# Recognizing the mixed surface of phosphatase TM_1254

This site on TM_1254, a phosphorylated carbohydrates phosphatase, mixes nonpolar helical patches with loops that present hydroxyls, charges and backbone groups. A binder must cover the former without stripping water from the latter and leaving them unpaired. All structures and binding changes here are computed predictions, unconfirmed by measurement.

Target sequence: MNKFLDENNFDDKEANKCVGIHGAIFDVDGTLLDSMVIWEEAAVRYLNSLGLEPEENLSEKIMTMSMEEGADYLIDHYGVSLTRTQILDGIRELIRGFYEDEVQLKPGVEQVIKSLASKDIPMIIATSSDSACVTAGLKRLGVWSYFKGILTCSDIGKGKTEPDIYLAAAKNIGSKPSETVVFEDALHAIVTAKNAGFITVGIYDSYNQDEEKIRKVADFYYKNWDEVSKSMIGK

Starting minibinder, 84 residues: MTEEQKKEYAEDVLSLAKYEYRWLFKIYWFTKNPDYAGEAPKMARDMIKILKENVNSPDLFEIVREIYKAYQSELLPLIRRVEQ

Predicted complex (target, then binder):
Amino acid sequence: MNKFLDENNFDDKEANKCVGIHGAIFDVDGTLLDSMVIWEEAAVRYLNSLGLEPEENLSEKIMTMSMEEGADYLIDHYGVSLTRTQILDGIRELIRGFYEDEVQLKPGVEQVIKSLASKDIPMIIATSSDSACVTAGLKRLGVWSYFKGILTCSDIGKGKTEPDIYLAAAKNIGSKPSETVVFEDALHAIVTAKNAGFITVGIYDSYNQDEEKIRKVADFYYKNWDEVSKSMIGK
Amino acid sequence: MTEEQKKEYAEDVLSLAKYEYRWLFKIYWFTKNPDYAGEAPKMARDMIKILKENVNSPDLFEIVREIYKAYQSELLPLIRRVEQ
Repeated sequence: MNKFLDENNFDDKEANKCVGIHGAIFDVDGTLLDSMVIWEEAAVRYLNSLGLEPEENLSEKIMTMSMEEGADYLIDHYGVSLTRTQILDGIRELIRGFYEDEVQLKPGVEQVIKSLASKDIPMIIATSSDSACVTAGLKRLGVWSYFKGILTCSDIGKGKTEPDIYLAAAKNIGSKPSETVVFEDALHAIVTAKNAGFITVGIYDSYNQDEEKIRKVADFYYKNWDEVSKSMIGK
Repeated sequence: MTEEQKKEYAEDVLSLAKYEYRWLFKIYWFTKNPDYAGEAPKMARDMIKILKENVNSPDLFEIVREIYKAYQSELLPLIRRVEQ
């Protein structure tokens, strides 16, 4: 059972937490970037790019299939005259292009980034996404230079149900977990960061169905980045 | 455990399996080495399938316990491979 499910999850850290922030770690998808849509709609968008009309529940059907089964389904059900490999490569390119050319920042996050920078608080990214795609997107959006760098789950070799990426991120920006804020939209990532001693801020994303559980676990929860800005200004 | 606690536990394990599947799915699409990433997301998907198919089973709690054991002993080791 992960640490979220363990019986001894009561924690006195809130009673002893430091009010000073000396570092910030940012998740990307659903937190910095309004990107969750591509992961829910990739197959739909791919068929549309081929001039085909996707059935209403395609995304749910594909979720239950392997990648190869999904490609075969497109061939058999929609008459796509491409090989499995061509279909999978086409979807991969569509996803890459979304990050590099289309995705937008979550509204209001830029103001929080600028506020933290004005206070000389170092910032770093911790993501499960590809560093090249994320970096290209953040450069296009004009915010990459605010970040000291980017760490990926692939570089670490562990997902966000383990604390390693957050601990490495804090080390890279030279801050202690207890003085470092982690911005995340995902329940299990927030649980991990909190159990590792980080200050946790949950950010609403419309593709996330765990809001109620996140509010119980995270130190703070905000529906939008403007609320984060107001909280930081009102200290 | 009460019946409400058992149901909550089942929902938490399902949420965990979905979470692992989603980020492993990203790894698969971004990398050119799908073999290990393919096996791990397939296992997470199978866990989701089994849990959903048994949501009304009188044996649900036992099934959830076995899924969580498989998560710890099989899925996590697949995830921890760094040579990919």

The binder's first helix supplies most of the starting interface. Each variant is built on, and compared with, the current lead, the best design so far.

## The first helix beside target His188

With asparagine in place of both Glu11 and Tyr19, predicted binding suffers greatly. Binder Glu11 has no steady partner, whereas Tyr19 rests against target Thr161, Ala186 and His188. The variant cannot be placed reliably. Losing the ring is a plausible cause, but the replacements are not separated.

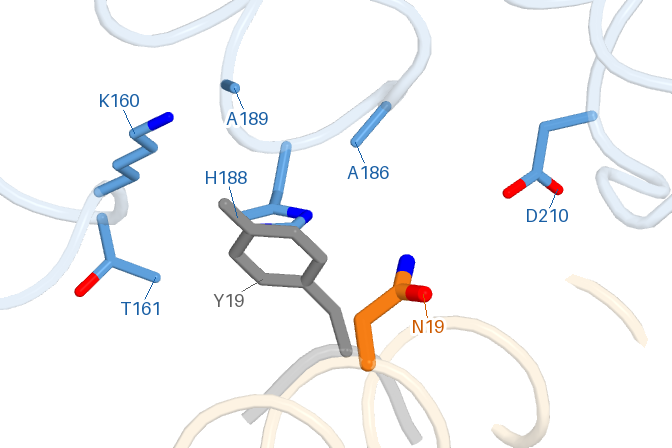
Asparagine (new, orange) in place of Tyr19 (old, gray), with target residues in blue, including Thr161, Ala186 and His188. Each close-up shows one of several predicted models, with close polar atoms joined by dashes; some don't hold up in repeat predictions, and the text doesn't count them.

Computed affinity with alanine in place of Leu16 turns out far lower. Binder Leu16 lies against target His188 and shares a backbone hydrogen bond with it. Alanine yields no dependable complex, suggesting that a methyl group is too small to seat this region.

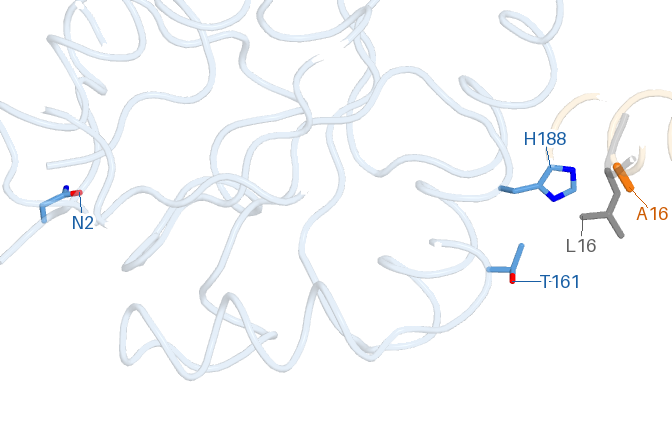
Alanine in place of Leu16, near target Thr161 and His188.

## The third helix and the first helix's nonpolar contacts

With leucine in place of Glu83, modelled binding is greatly enhanced. The glutamate, on the third helix, has no lasting contact, but leucine nestles against target Cys153, Ser154, Gly157 and Lys158, probably burying surface without the cost of desolvating a charge. Binder Tyr21 and Arg45 also gain hydrogen bonds to the target backbone, while Trp23 and Phe30 lose some packing. This variant becomes the current lead.

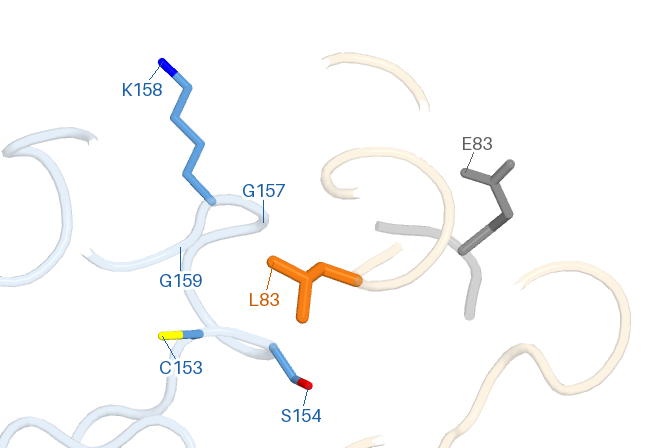
Leucine in place of Glu83, near target Cys153, Ser154, Gly157 and Lys158, with the old binder laid onto the new pose.

For histidine in place of Leu16, the prediction is much worse. No reliable arrangement succeeds leucine's contact with target His188. Taken with alanine, this suggests a need for both bulk and nonpolar character.

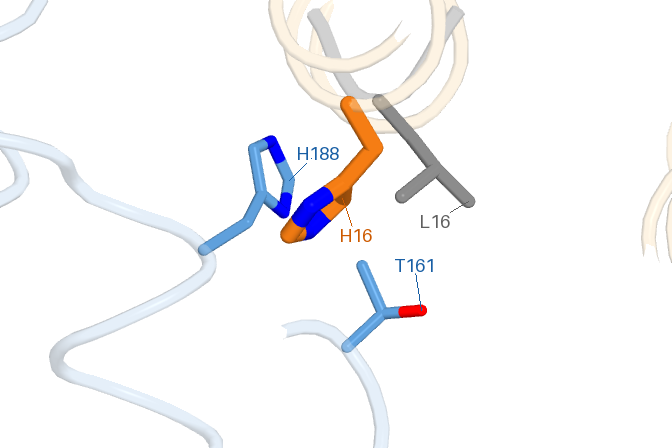
Histidine in place of Leu16, laid onto the earlier pose, near target Thr161 and His188.

The expected outcome of methionine in place of Leu16 and leucine in place of Trp29 is a large loss of engagement. Methionine preserves the contacts with target His188. Binder Trp29 spans target Trp39, Met67, Leu88, Ile91, Arg92 and Ile95, a patch that leucine only grazes, without the backbone hydrogen bond to Arg92. Poor fit there may contribute, though either replacement could be responsible.

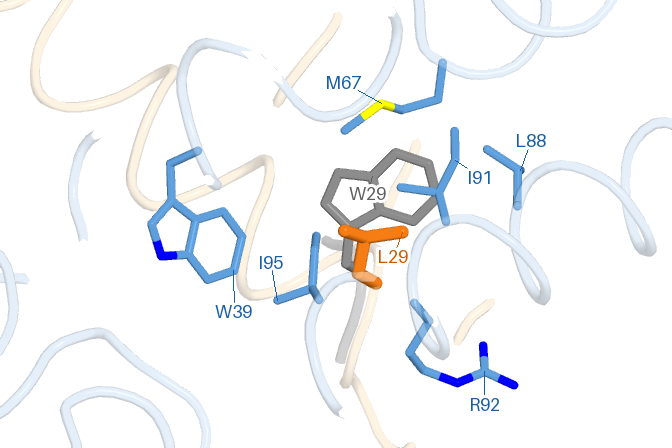
Leucine in place of Trp29, near target Trp39, Leu88, Arg92 and Ile95.

With leucine in place of Tyr19, predicted binding suffers severely. Leucine still meets target His188 but trades Thr161 and Ala186 for Lys160 and Ala189. Binder Ser15 and Leu16 lose their hydrogen bonds to His188, so the ring may keep its neighbours aligned.

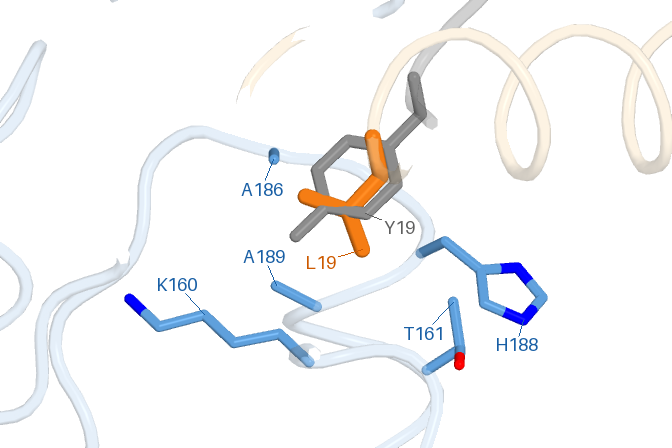
Leucine in place of Tyr19, near target Lys160, His188 and Ala189.

## Around target Trp39 and Met67

Computed affinity with lysine in place of Gly38 turns out essentially unchanged. This second-helix position, previously unpartnered, now touches target Glu68, but the opposite charges form no salt bridge. The current lead keeps glycine.

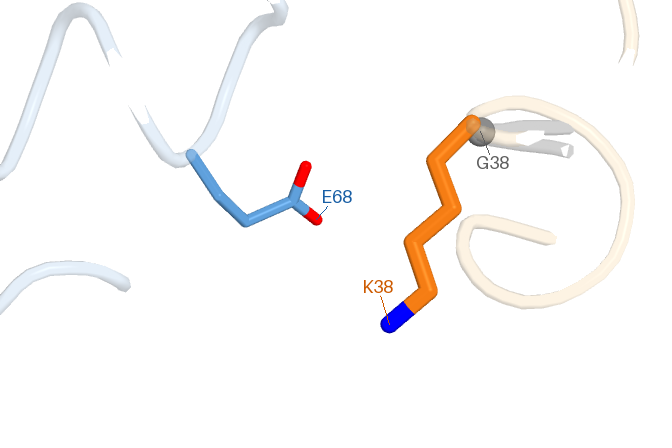
Lysine in place of Gly38, near target Glu68.

With valine in place of Trp29, modelled binding is about the same, and tryptophan stays. Valine retains target Trp39, Met67 and the backbone hydrogen bond to Arg92, but gives up the rest of the patch. The large ring appears dispensable, so lost bulk alone cannot explain the earlier variant with leucine here.

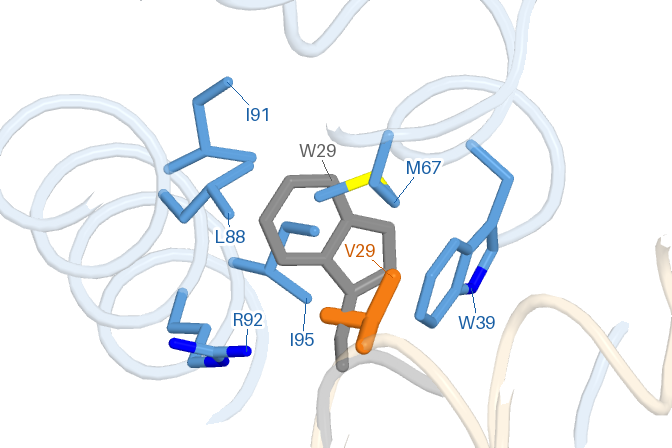
Valine in place of Trp29, near target Trp39, Met67 and Arg92.

For methionine in place of Phe25, the prediction is no real difference. Either first-helix side chain leans on target Met67, which apparently accepts a flexible nonpolar chain as readily as a ring. Phenylalanine is retained.

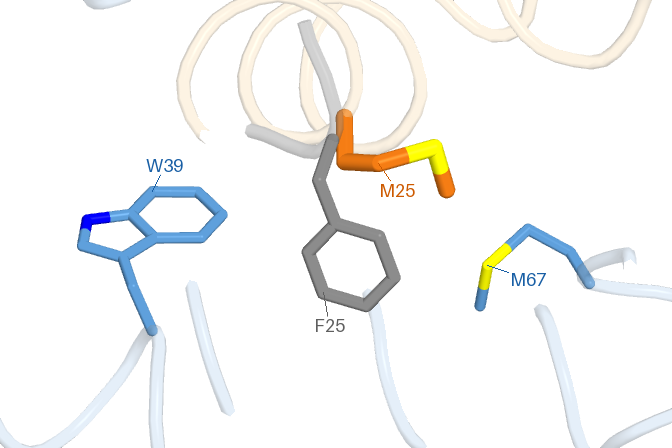
Methionine in place of Phe25, near target Trp39 and Met67.

The expected outcome of alanine in place of Lys26 and lysine in place of Trp29 is a large loss, with no trustworthy bound structure. Alanine cannot reproduce binder Lys26's salt bridge to target Asp29, and the new lysine brings charge to a largely nonpolar patch. Either could account for the result.

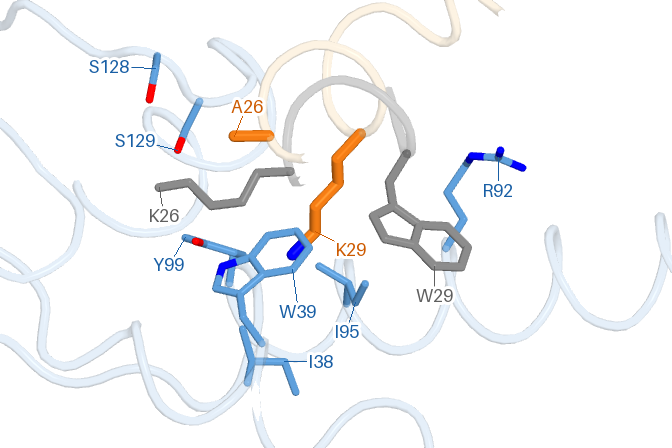
Alanine in place of Lys26 and lysine in place of Trp29, laid onto the earlier pose, near target Trp39, Arg92, Ile95 and Ser128.

## The hydroxyls of target Thr161 and Ser128

With tryptophan in place of Glu20, predicted binding suffers heavily. Glu20, on the first helix, hydrogen-bonds to target Thr161, and the variant finds no convincing placement. A bulky indole probably neither fits here nor substitutes for the carboxylate as an acceptor.

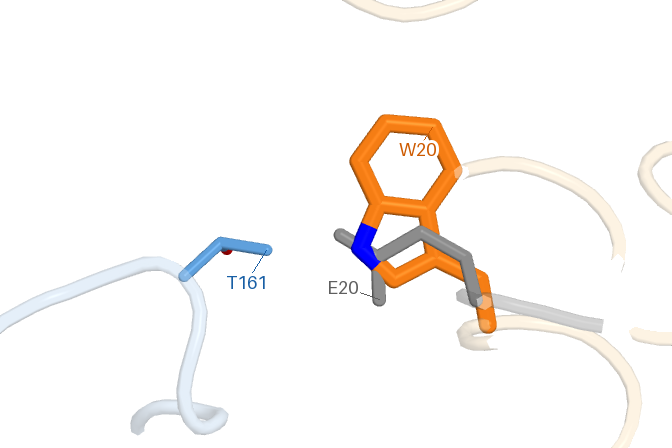
Tryptophan in place of Glu20, near target Thr161.

Computed affinity with glutamate in place of Trp23 turns out higher. Tryptophan, one helical turn beyond binder Glu20, merely rests on target Ser128 and Gly159, whereas glutamate hydrogen-bonds to Ser128. A polar partner seems to suit these loops better than a broad ring. The current lead now carries Glu23 and Leu83.

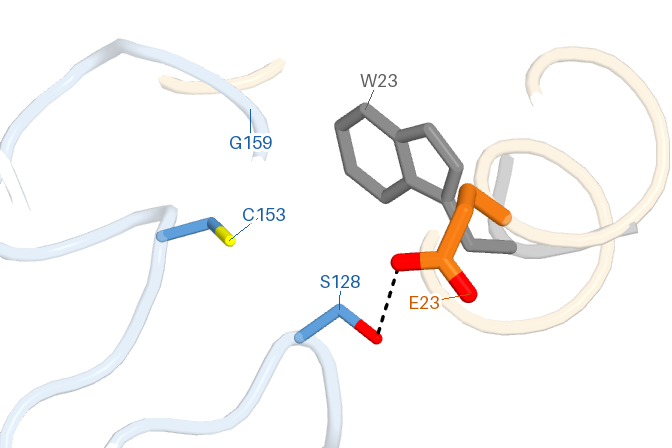
Glutamate in place of Trp23, near target Ser128 and Gly159.

## The target's Ser66 loop and the interface margins

With glutamine in place of Tyr28 and isoleucine in place of Pro41, modelled binding is enhanced. Glutamine keeps tyrosine's contact with target Met67, adds Ser66, and exchanges a hydrogen bond to Glu68 for one to the Met67 backbone. Isoleucine reaches target Ser66 where proline had no stable partner, and may also suit the second helix better. Neither earns separate credit, and both enter the current lead.

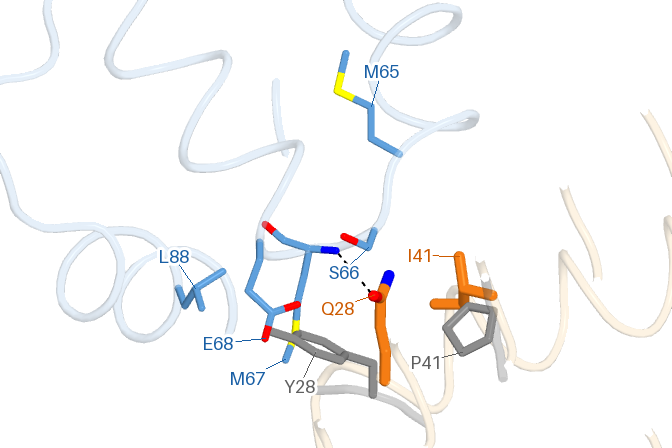
Glutamine in place of Tyr28 and isoleucine in place of Pro41, near target Ser66, Met67 and Glu68.

For glutamine in place of Ile27, the prediction is no appreciable difference. Isoleucine, on the first helix, sits against target Ser128, while glutamine only brushes Ser128 and Cys153. That packing seems to matter little, and isoleucine stays.

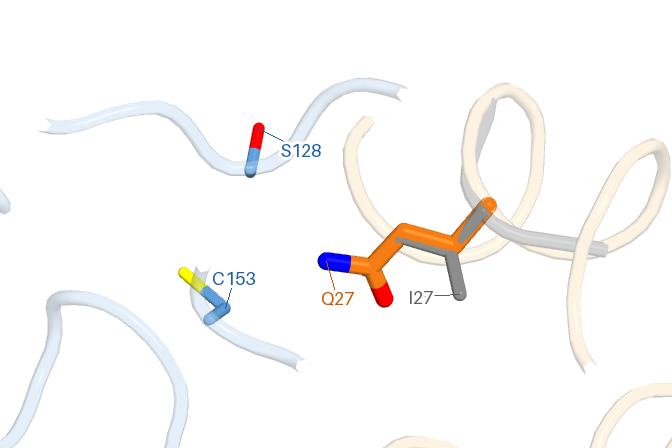
Glutamine in place of Ile27, near target Ser128 and Cys153.

The expected outcome of glutamate in place of Gln72 is little change in engagement. Neither residue holds a target contact from this third-helix position, so the added charge presumably has nothing to act on. It is not carried forward.

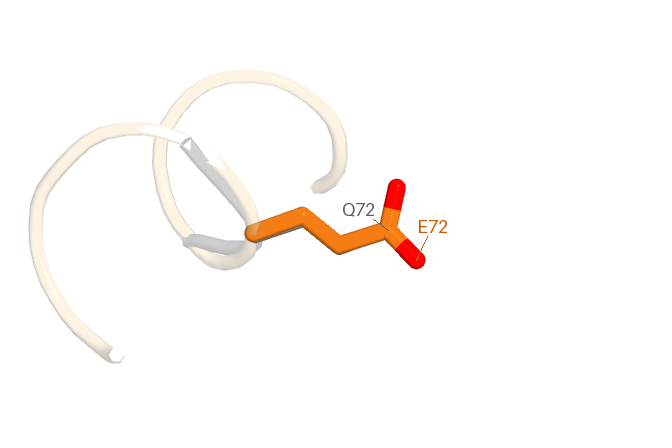
Glutamate in place of Gln72, with no target residue close enough to draw.

With leucine in place of Ala17 and arginine in place of Tyr21, predicted binding is practically unaffected. Position 17 remains unengaged. Arginine touches target Thr64 but forfeits tyrosine's hydrogen bonds to the backbone of Met63, Thr64 and Met65. New contacts from binder Ile41, Lys42 and Arg45 may compensate. The current lead stands.

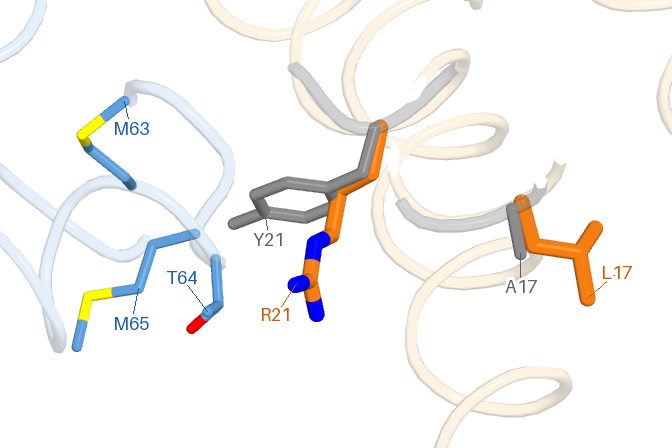
Leucine in place of Ala17 and arginine in place of Tyr21, with target Met63, Thr64 and Met65.

Computed affinity with histidine in place of Ile41 turns out much the same, so isoleucine remains. Histidine only skims target Met65 and Ser66, implying that isoleucine's closer contact with Ser66 is not essential.

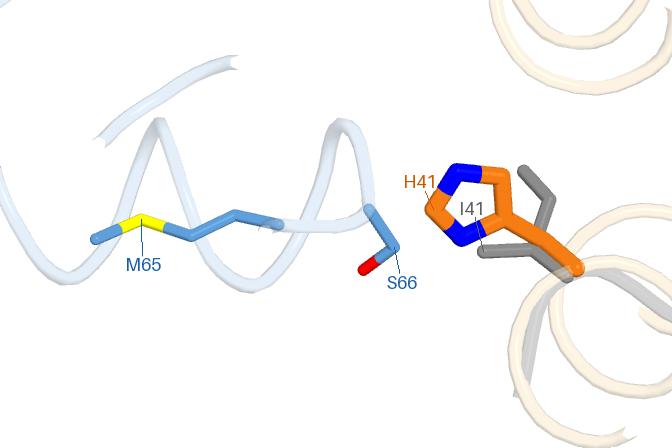
Histidine in place of Ile41, near target Met65 and Ser66.

With tryptophan in place of Phe25, modelled binding is virtually unaltered. Phenylalanine by now lies against target Ile62 and Met63. Tryptophan keeps both, adding Trp39 and a hydrogen bond to the Met65 backbone. The contacts do not explain the absence of a gain, and the replacement is not kept.

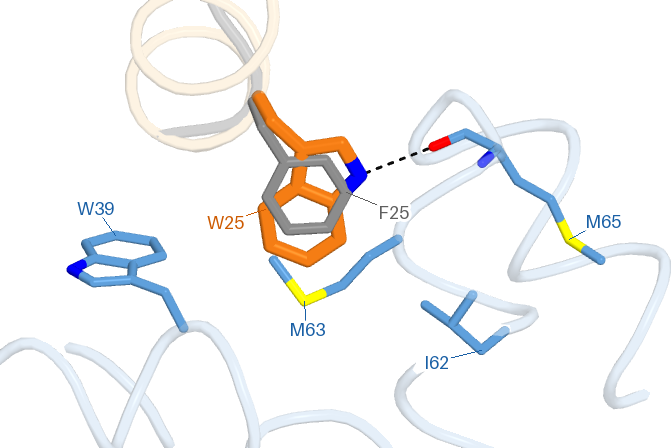
Tryptophan in place of Phe25, near target Trp39, Ile62, Met63 and Met65.

## The whole interface

The best design combines Glu23, Gln28, Ile41 and Leu83, and is predicted to bind far better than the start.

Final sequence: MTEEQKKEYAEDVLSLAKYEYRELFKIQWFTKNPDYAGEAIKMARDMIKILKENVNSPDLFEIVREIYKAYQSELLPLIRRVLQ

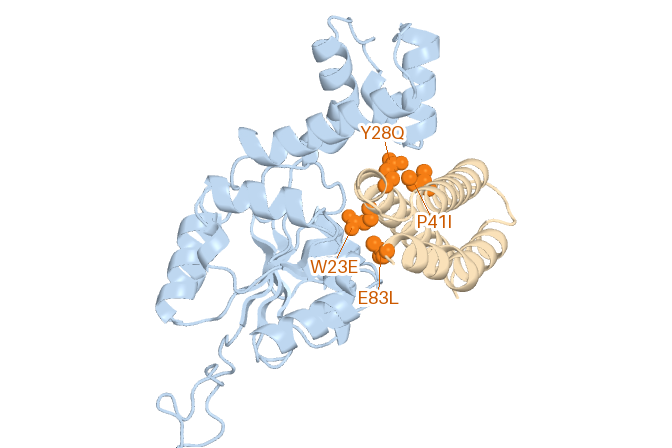
The final complex, with the target pale blue, the binder pale orange, and side chains that differ from the start as orange spheres.

The predictions favor a binder with nonpolar Leu16 and aromatic Tyr19 against target His188, and carboxylates at binder positions 20 and 23 for target Thr161 and Ser128. They also favor leucine at position 83, against target Cys153 to Lys158, and the pairing of binder Gln28 and Ile41 beside target Ser66. Binder Lys26, paired with target Asp29, and a nonpolar residue at position 29 are best preserved, although their removal is examined only jointly.

Binder position 29 accepts tryptophan or valine, and position 25 accepts phenylalanine, methionine or tryptophan. Positions 17, 21, 27, 38, 41 and 72 tolerate the alternatives tried. The predictions argue against a small or polar residue at 16, loss of the ring at 19, and a bulky aromatic at 20 or 23, where the target offers a hydrogen bond.